Binder mutations against bacterial D-ribose pyranase

Target, D-ribose pyranase: MTETGILNRDIAAELARMGHTDRLLIADAGLAIPDSTRVIDLSLAENVPTAVDVLKELLKHFSVEGIILSQATLDVSPSREREFKACFPPELPCQVVGHPYFRDELTRQVKFAIRTGDFTANSNIILISAGGPRWYCEKS

Starting minibinder: GPRPPKSPAEREAARLAMQRKYAALKAELEALSARGPSATPEDYEEILRKLRQLDDDYDYEMQ

Co-folded model of the target and the binder:
Amino acid sequence: MTETGILNRDIAAELARMGHTDRLLIADAGLAIPDSTRVIDLSLAENVPTAVDVLKELLKHFSVEGIILSQATLDVSPSREREFKACFPPELPCQVVGHPYFRDELTRQVKFAIRTGDFTANSNIILISAGGPRWYCEKS
Amino acid sequence: GPRPPKSPAEREAARLAMQRKYAALKAELEALSARGPSATPEDYEEILRKLRQLDDDYDYEMQ
């Protein structure tokens, strides 16, 4: 079975299981993620990969209808906020939520999370699925 | 218990103070990385610990 375009088989499998409105977290190196949340850890080294690296690769294979950012990202790392938003059309819905809610509640509500090596503080983004990736023979 | 809400000016001052703390930690990380092979995995784990502490500090200070 080919997971179209994504070599990491755990990520490809999880993307294939995502339904409409399911959520996916891309997390920096430091975000506390509850033990109950499935985490696929891609961190290899400092800033390898960054959250933006992972985001750009996922977007080749995954349709997003909205994103959620923590207010902490806007407050502390506004350049990262801009980099995240630059990956999307400007009209894409973007919800900004309080950081305790993002970290303590939303991280429990995602289908799975990807841990990156990103050391830029608050490089965290939640993606809202427009629909799951296609594992079967539908042309893209 | 709940703290009184910060005024807009107090909130902005808190935001800038947090930015300075993160900038200082970023400078610490850059200095660590510049050491090359003499930087250890334990050095990077300490940076991660400090990042988590600043994340907790942010919640407290920005309430």
């Amino acid at each position: 079975m080919t997971e179209t375009g994504i070599l990491n088989r755990d990520i490809a499998a999880e993307l294939a299981r995502m339904g409409h409105t399911d959520r996916l977290l891309i997390a920096d190196a430091g975000l506390a993620i509850p033990d109950s949340t499935r985490v696929i850890d891609l961190s290899l080294a400092e800033n390898v990969p960054t959250a933006v690296d992972v985001l750009k690769e996922l977007l080749k294979h995954f349709s997003v209808e909205g994103i959620i950012l923590s207010q902490a990202t806007l407050d502390v790392s506004p350049s990262r906020e801009r980099e995240f938003k630059a990956c999307f059309p400007p009209e894409l819905p973007c919800q900004v939520v309080g950081h305790p809610y993002f970290r303590d509640e939303l991280t429990r509500q995602v289908k799975f999370a990807i841990r990156t090596g990103d050391f830029t503080a608050n490089s965290n983004i939640i993606l809202i699925s427009a629909g799951g990736p296609r594992w079967y023979c539908e042309k893209s | 218990g709940p703290r009184p809400p910060k005024s807009p000016a107090e909130r902005e001052a808190a935001r800038l103070a947090m930015q300075r703390k993160y900038a200082a930690l970023k400078a610490e990380l850059e200095a660590l990385s510049a050491r090359g092979p003499s930087a250890t995995p334990e050095d990077y784990e300490e940076i991660l610990r400090k990042l988590r502490q600043l994340d907790d500090d942010y919640d407290y200070e920005m309430q």

Everything said here about structures and binding comes from computational prediction, not measurement.

1. How does the binder fare with p.Tyr44Lys and p.Leu48Phe? Prediction: It underperforms the reference (the best design so far, here the starting one) in silico, with no reliable pose. Binder Tyr44 originally hydrogen-bonds to target Glu46 and, like Leu48, rests against target Phe119. Losing one ring or adding another may disturb this patch.

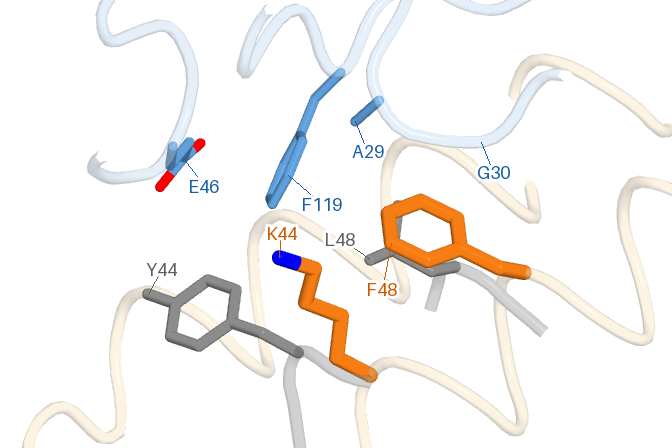
Binder p.Leu48Phe and p.Tyr44Lys near target Ala29, Gly30, Glu46 and Phe119, with old side chains gray, new ones orange and target residues blue. These views use one predicted model apiece and draw its polar contacts as dashes; the description keeps to bonds found in a majority of the models.

2. What do p.Ser33Thr and p.Leu51Phe do? Prediction: The pair underperforms in silico, and the binder's placement becomes uncertain. In the reference, Ser33 hydrogen-bonds to target Glu46 and Leu51 touches target Ala121. Threonine keeps a hydroxyl, so the bulkier phenylalanine seems the likelier problem.

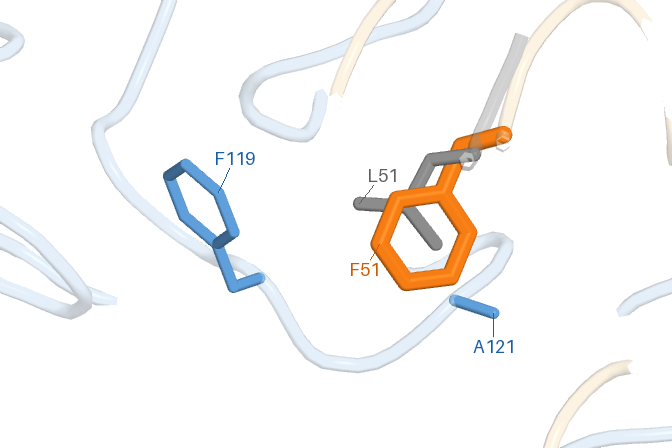
Binder p.Leu51Phe beside target Phe119 and Ala121.

3. And p.Leu29Ile with p.Tyr58His? Prediction: This variant underperforms in silico, without a dependable pose. Binder Leu29 contacts target Glu46 and Phe119. Binder Tyr58 lies against target Ala72, Asp75, Val76 and His99, hydrogen-bonding to Asp75 and the Ala72 backbone. Histidine may be too short to do the same.

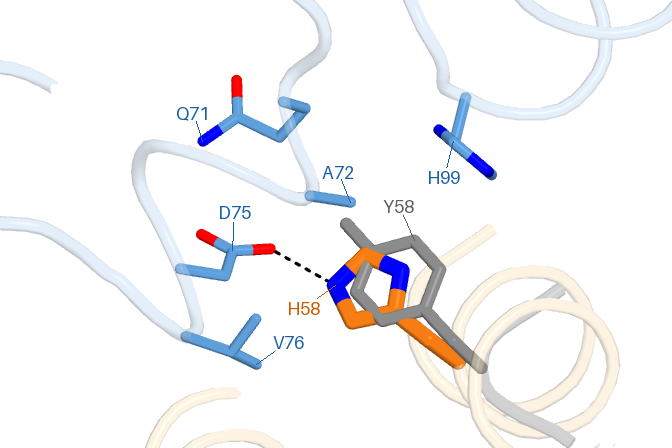
Binder p.Tyr58His with target Gln71, Ala72, Asp75, Val76 and His99.

4. What about p.Leu29Phe and p.Tyr58Trp? Prediction: They underperform by a wide margin in silico, leaving the complex poorly defined. Both enlarge side chains that already touch the target, so crowding is plausible. Tryptophan also lacks the hydroxyl that binder Tyr58 can offer target Asp75.

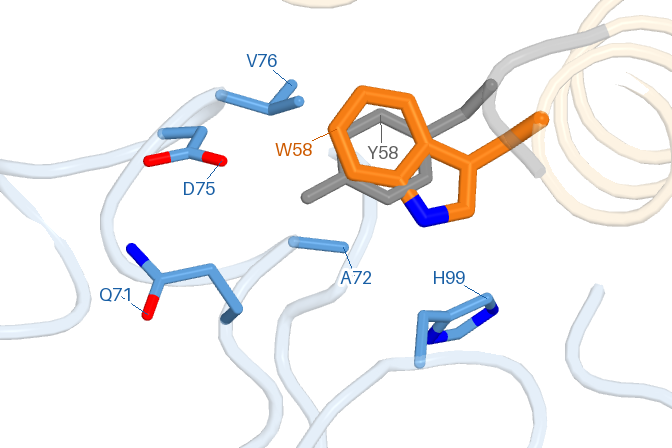
Binder p.Tyr58Trp with target Gln71, Ala72, Asp75, Val76 and His99.

5. What follows from p.Ser33Ala and p.Ser38Lys? Prediction: The variant roughly matches the reference in silico, and neither mutation is kept. Alanine gives up the hydrogen bond to target Glu46, which therefore looks dispensable. Binder loop position 38 makes no lasting target contact with either side chain.

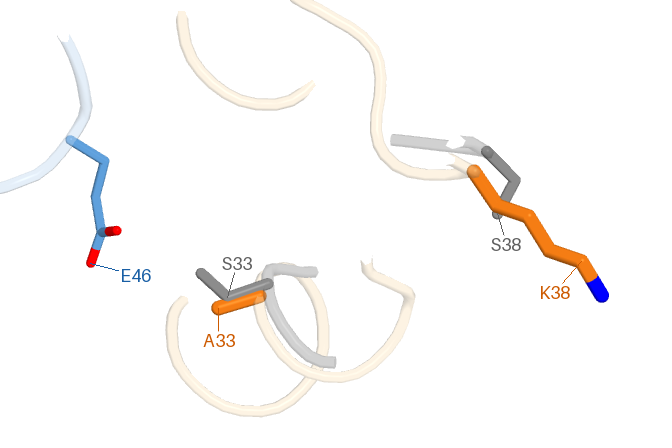
Binder p.Ser33Ala and p.Ser38Lys, shown with target Glu46.

6. How do p.Ser33Gln and p.Tyr58Asp compare? Prediction: In silico they underperform heavily, and no trustworthy pose emerges. Since binder position 33 can spare its hydrogen bond, suspicion falls on Asp58, which removes the ring and could bring a negative charge toward target Asp75.

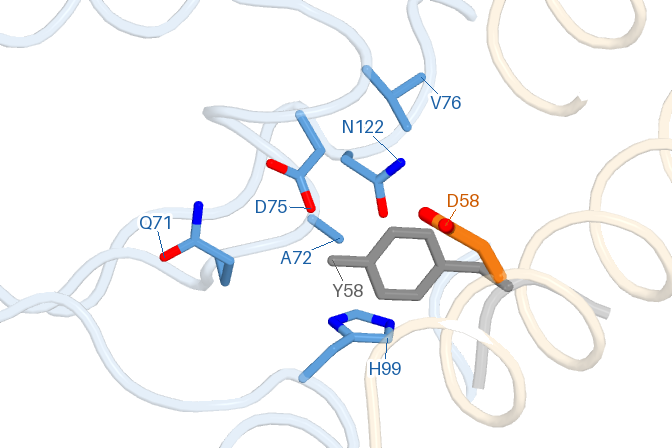
Binder p.Tyr58Asp, laid onto the reference pose, with target Ala72, Asp75, Val76 and His99.

7. What happens with p.Ile47Leu and p.Asp55Lys? Prediction: The design underperforms greatly in silico and has no settled placement. In the reference, Ile47 touches target Phe119, while Asp55 hydrogen-bonds to target His99 and forms a salt bridge with Arg103. Lysine could turn that attraction into repulsion, though Leu47 may contribute too.

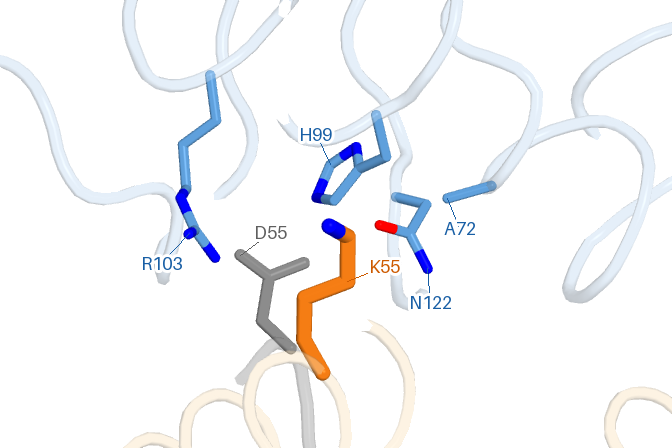
Binder p.Asp55Lys, laid onto the reference pose, near target His99, Arg103 and Asn122.

8. What is the effect of p.Ser33Asn and p.Leu54Phe? Prediction: The pair outperforms in silico and becomes the reference. Asn33 preserves the hydrogen bond to target Glu46. Where Leu54 makes no steady contact, Phe54 reaches target Val76 and Ala121, and covering these nonpolar side chains probably helps. Binder Tyr22 and Asp55 gain hydrogen bonds to the target's Ala121 backbone and Asn122 respectively, while binder Leu51 leaves Ala121.

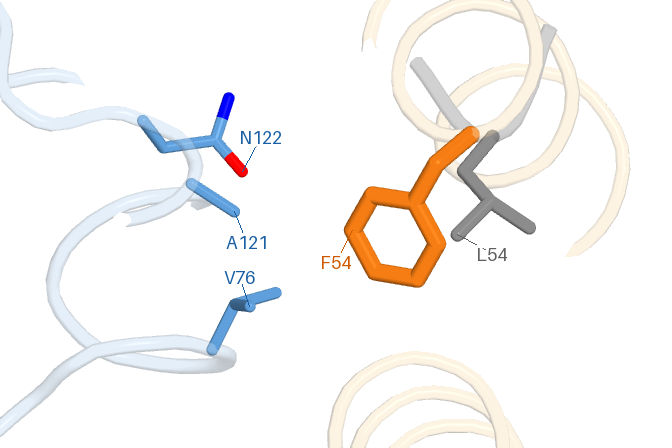
Binder p.Leu54Phe with target Val76, Ala121 and Asn122.

9. How do p.Lys26Gln and p.Asp55Glu fare? Prediction: They underperform severely in silico, with the pose unresolved. Binder Lys26 has no steady target contact to lose. Glutamate keeps the charge of Asp55, but its length could upset the bonds to target His99, Arg103 and Asn122. The contacts do not show which mutation is responsible.

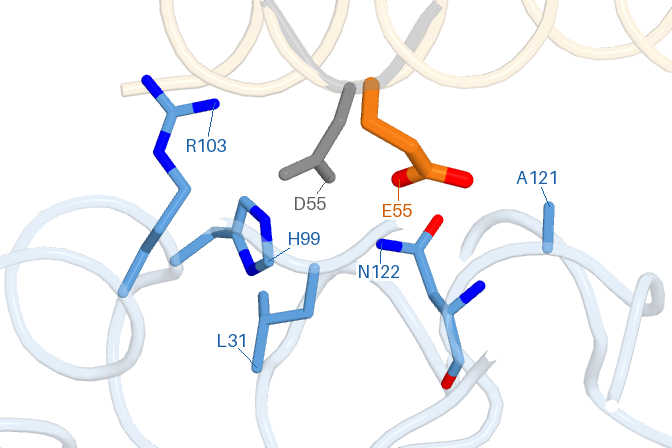
Binder p.Asp55Glu, laid onto the reference pose, near target His99, Arg103 and Asn122.

10. What if p.Asp55Glu accompanies p.Tyr22His? Prediction: This combination runs about level in silico and is not kept. His22 retains tyrosine's contacts with target Val76 and Ala121 and adds Thr120. Glu55 leaves target His99 and Arg103 for Ala121 and the Asn122 backbone, near the like-charged Asp28. Binder Asn33 loses its bond to target Glu46, and binder Asp56 its salt bridge to Arg103. Gains and losses may cancel.

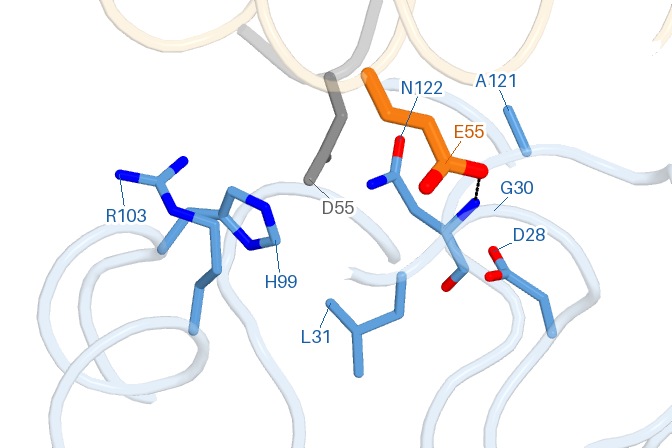
Binder p.Asp55Glu with target Asp28, His99, Arg103, Ala121 and Asn122.

11. What do p.Leu51Phe and p.Tyr58Phe bring? Prediction: The variant underperforms sharply in silico and cannot be placed reliably. Phe58 lacks the hydroxyl for bonding to target Asp75, and Phe51 adds bulk where leucine now meets target Phe119. Either could be costly.

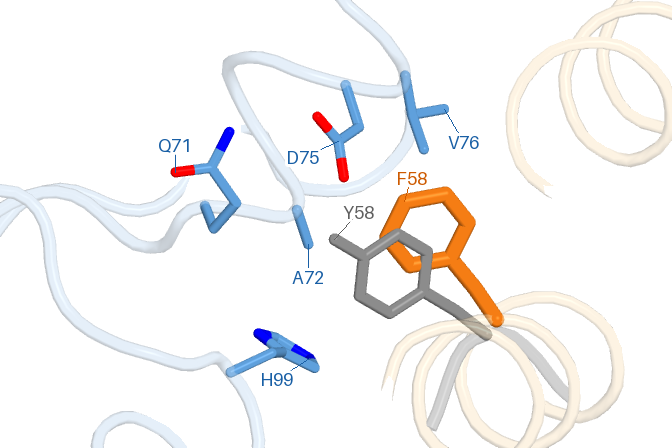
Binder p.Tyr58Phe, laid onto the reference pose, with target Ala72, Asp75, Val76 and His99.

12. What about p.Ser7Thr with p.Tyr22His? Prediction: The result outperforms in silico, and both mutations are carried forward. Binder loop position 7 has no steady target contact before or after. Tyr22 hydrogen-bonds to the backbone of target Ala121, whereas His22, with two ring nitrogens, also bonds to that of Val76 and touches Thr120. Binder Leu51 regains Ala121. Histidine is the likelier contributor, though it is not tested alone.

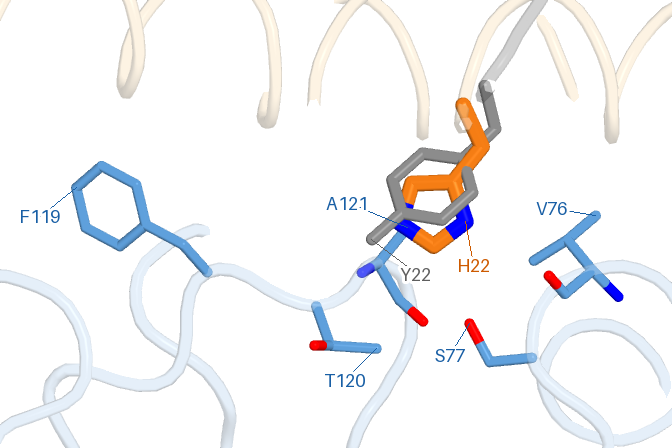
Binder p.Tyr22His with target Val76, Thr120 and Ala121.

13. How does the design respond to p.Ile47Met and p.Asp59Asn? Prediction: It underperforms in silico. Met47 touches target Phe119 just as isoleucine does. Asn59 lies against target His99, Pro100 and Arg103 but cannot form aspartate's salt bridge with Arg103, and binder His22 loses target Thr120. The missing charge may outweigh the added packing.

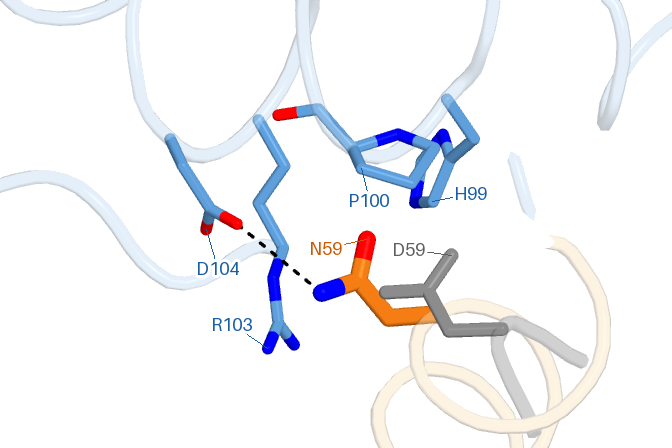
Binder p.Asp59Asn with target His99, Pro100, Arg103 and Asp104.

14. What comes of p.Arg15His and p.His22Tyr? Prediction: In silico the pair underperforms by far, with no credible pose. Restoring Tyr22 probably forfeits the bond to the target's Val76 backbone, but earlier references dock with tyrosine. That points toward the loss of binder Arg15, whose long, positive side chain lies against target Asp75.

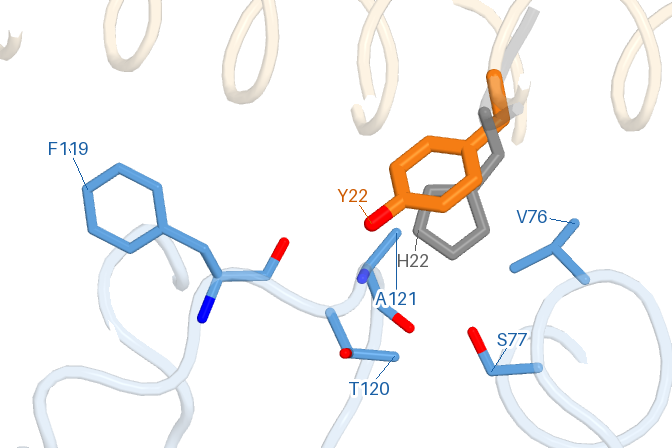
Binder p.His22Tyr, laid onto the reference pose, with target Val76, Thr120 and Ala121.

15. And p.Gln19Asn with p.Phe54Tyr? Prediction: These underperform substantially in silico, leaving the docking uncertain. Asparagine may be too short for the hydrogen bond from binder Gln19 to the target's Asp75 backbone. Tyr54 could also bury a polar hydroxyl by target Val76 and Ala121.

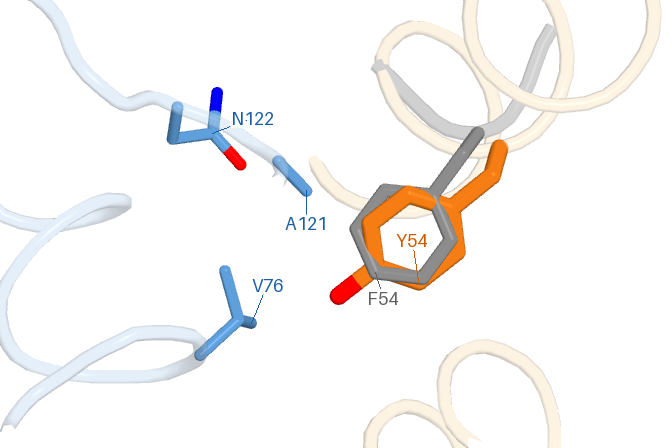
Binder p.Phe54Tyr, laid onto the reference pose, with target Val76, Ala121 and Asn122.

16. How do p.Met18Val and p.Leu48Arg perform? Prediction: The variant underperforms in silico. Binder position 18 only grazes target Val76 either way. Arg48 gains hydrogen bonds to target Ser43 and the Ala29 backbone, but loses leucine's contact with Phe119 and approaches the positive Arg115. Binder His22 also loses its bond to target Val76. The new bonds apparently fail to compensate.

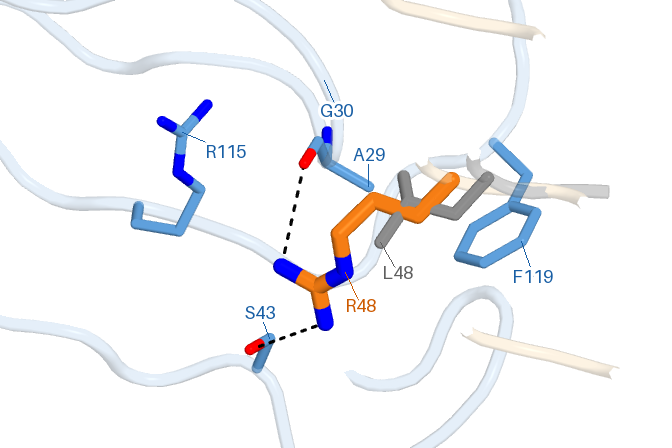
Binder p.Leu48Arg with target Ala29, Ser43, Arg115 and Phe119.

17. What does p.Ile47Met do alongside p.Asp55Glu? Prediction: Together they outperform in silico, giving a new reference. Met47 stays on target Phe119. Glu55 trades target His99 and Arg103 for Gly30 and a hydrogen bond to the Asn122 backbone, despite nearby Asp28. Binder Gln19 and Leu51 gain target Val76 and Ala29 respectively, while binder His22 and Asp56 lose their bonds to Val76 and Arg103. These exchanges do not clearly explain the gain, and both mutations fare less well in other pairings.

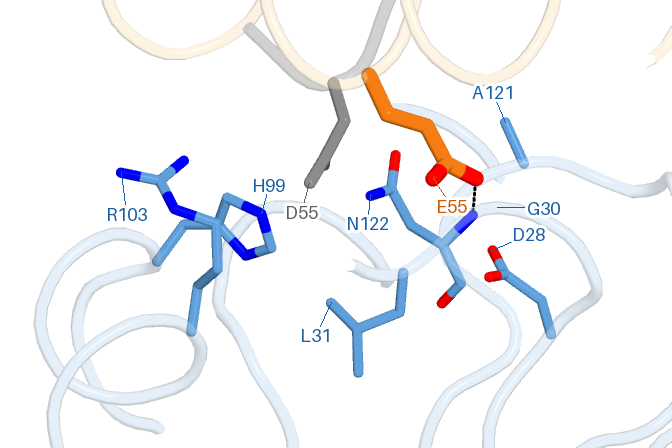
Binder p.Asp55Glu with target Asp28, Gly30, His99, Arg103 and Asn122.

18. What results from p.Asn33Arg and p.Met62Arg? Prediction: They underperform by a large margin in silico, with no firm pose. Binder Asn33 and Met62 only brush target Glu46 and Asp75 respectively. Arginine might be expected to suit these acidic neighbors, so the contacts leave the outcome unexplained.

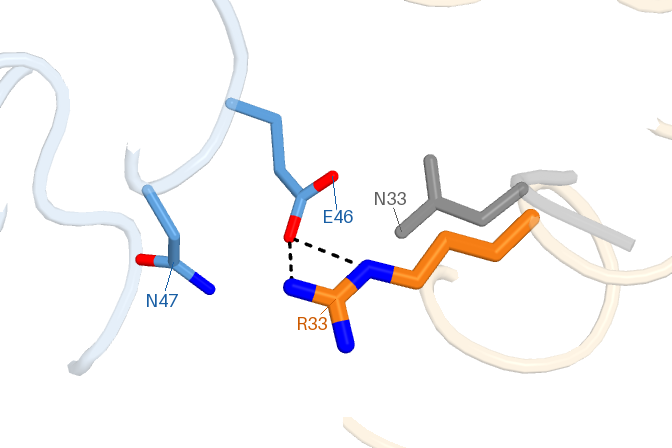
Binder p.Asn33Arg with target Glu46 and Asn47.

The best design comes from step 17 and far outperforms the start in silico, with a confidently predicted interface. It carries p.Ser7Thr, p.Tyr22His, p.Ser33Asn, p.Ile47Met, p.Leu54Phe and p.Asp55Glu.

Final sequence: GPRPPKTPAEREAARLAMQRKHAALKAELEALNARGPSATPEDYEEMLRKLRQFEDDYDYEMQ

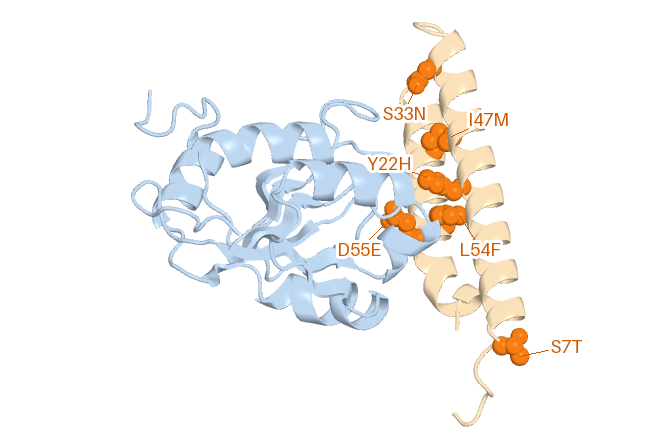
The final complex, with the target pale blue, the binder pale orange and side chains that differ from the start as orange spheres.

What does this target want from a binder? The predictions favor nonpolar cover for target Ala29 and Phe119, supplied by binder Leu29, Met47, Leu48 and Leu51, with Tyr44 against target Glu46. Over target Val76 and Ala121, they favor phenylalanine at binder position 54 and histidine at 22, which bonds to the backbone. Target Asp75 gathers binder Arg11, Arg15, Gln19 and Tyr58, so positive charge and hydrogen-bond donors suit it. Target Arg103 is best met by an acid at binder position 59. Binder position 55 takes aspartate or, depending on the accompanying mutations, glutamate.

The predictions disfavor replacing binder Tyr58, shortening Gln19, or introducing phenylalanine at 51, tyrosine at 54, or positive charge at 48 or 55. Because every step changes two residues, each of these cautions remains an inference.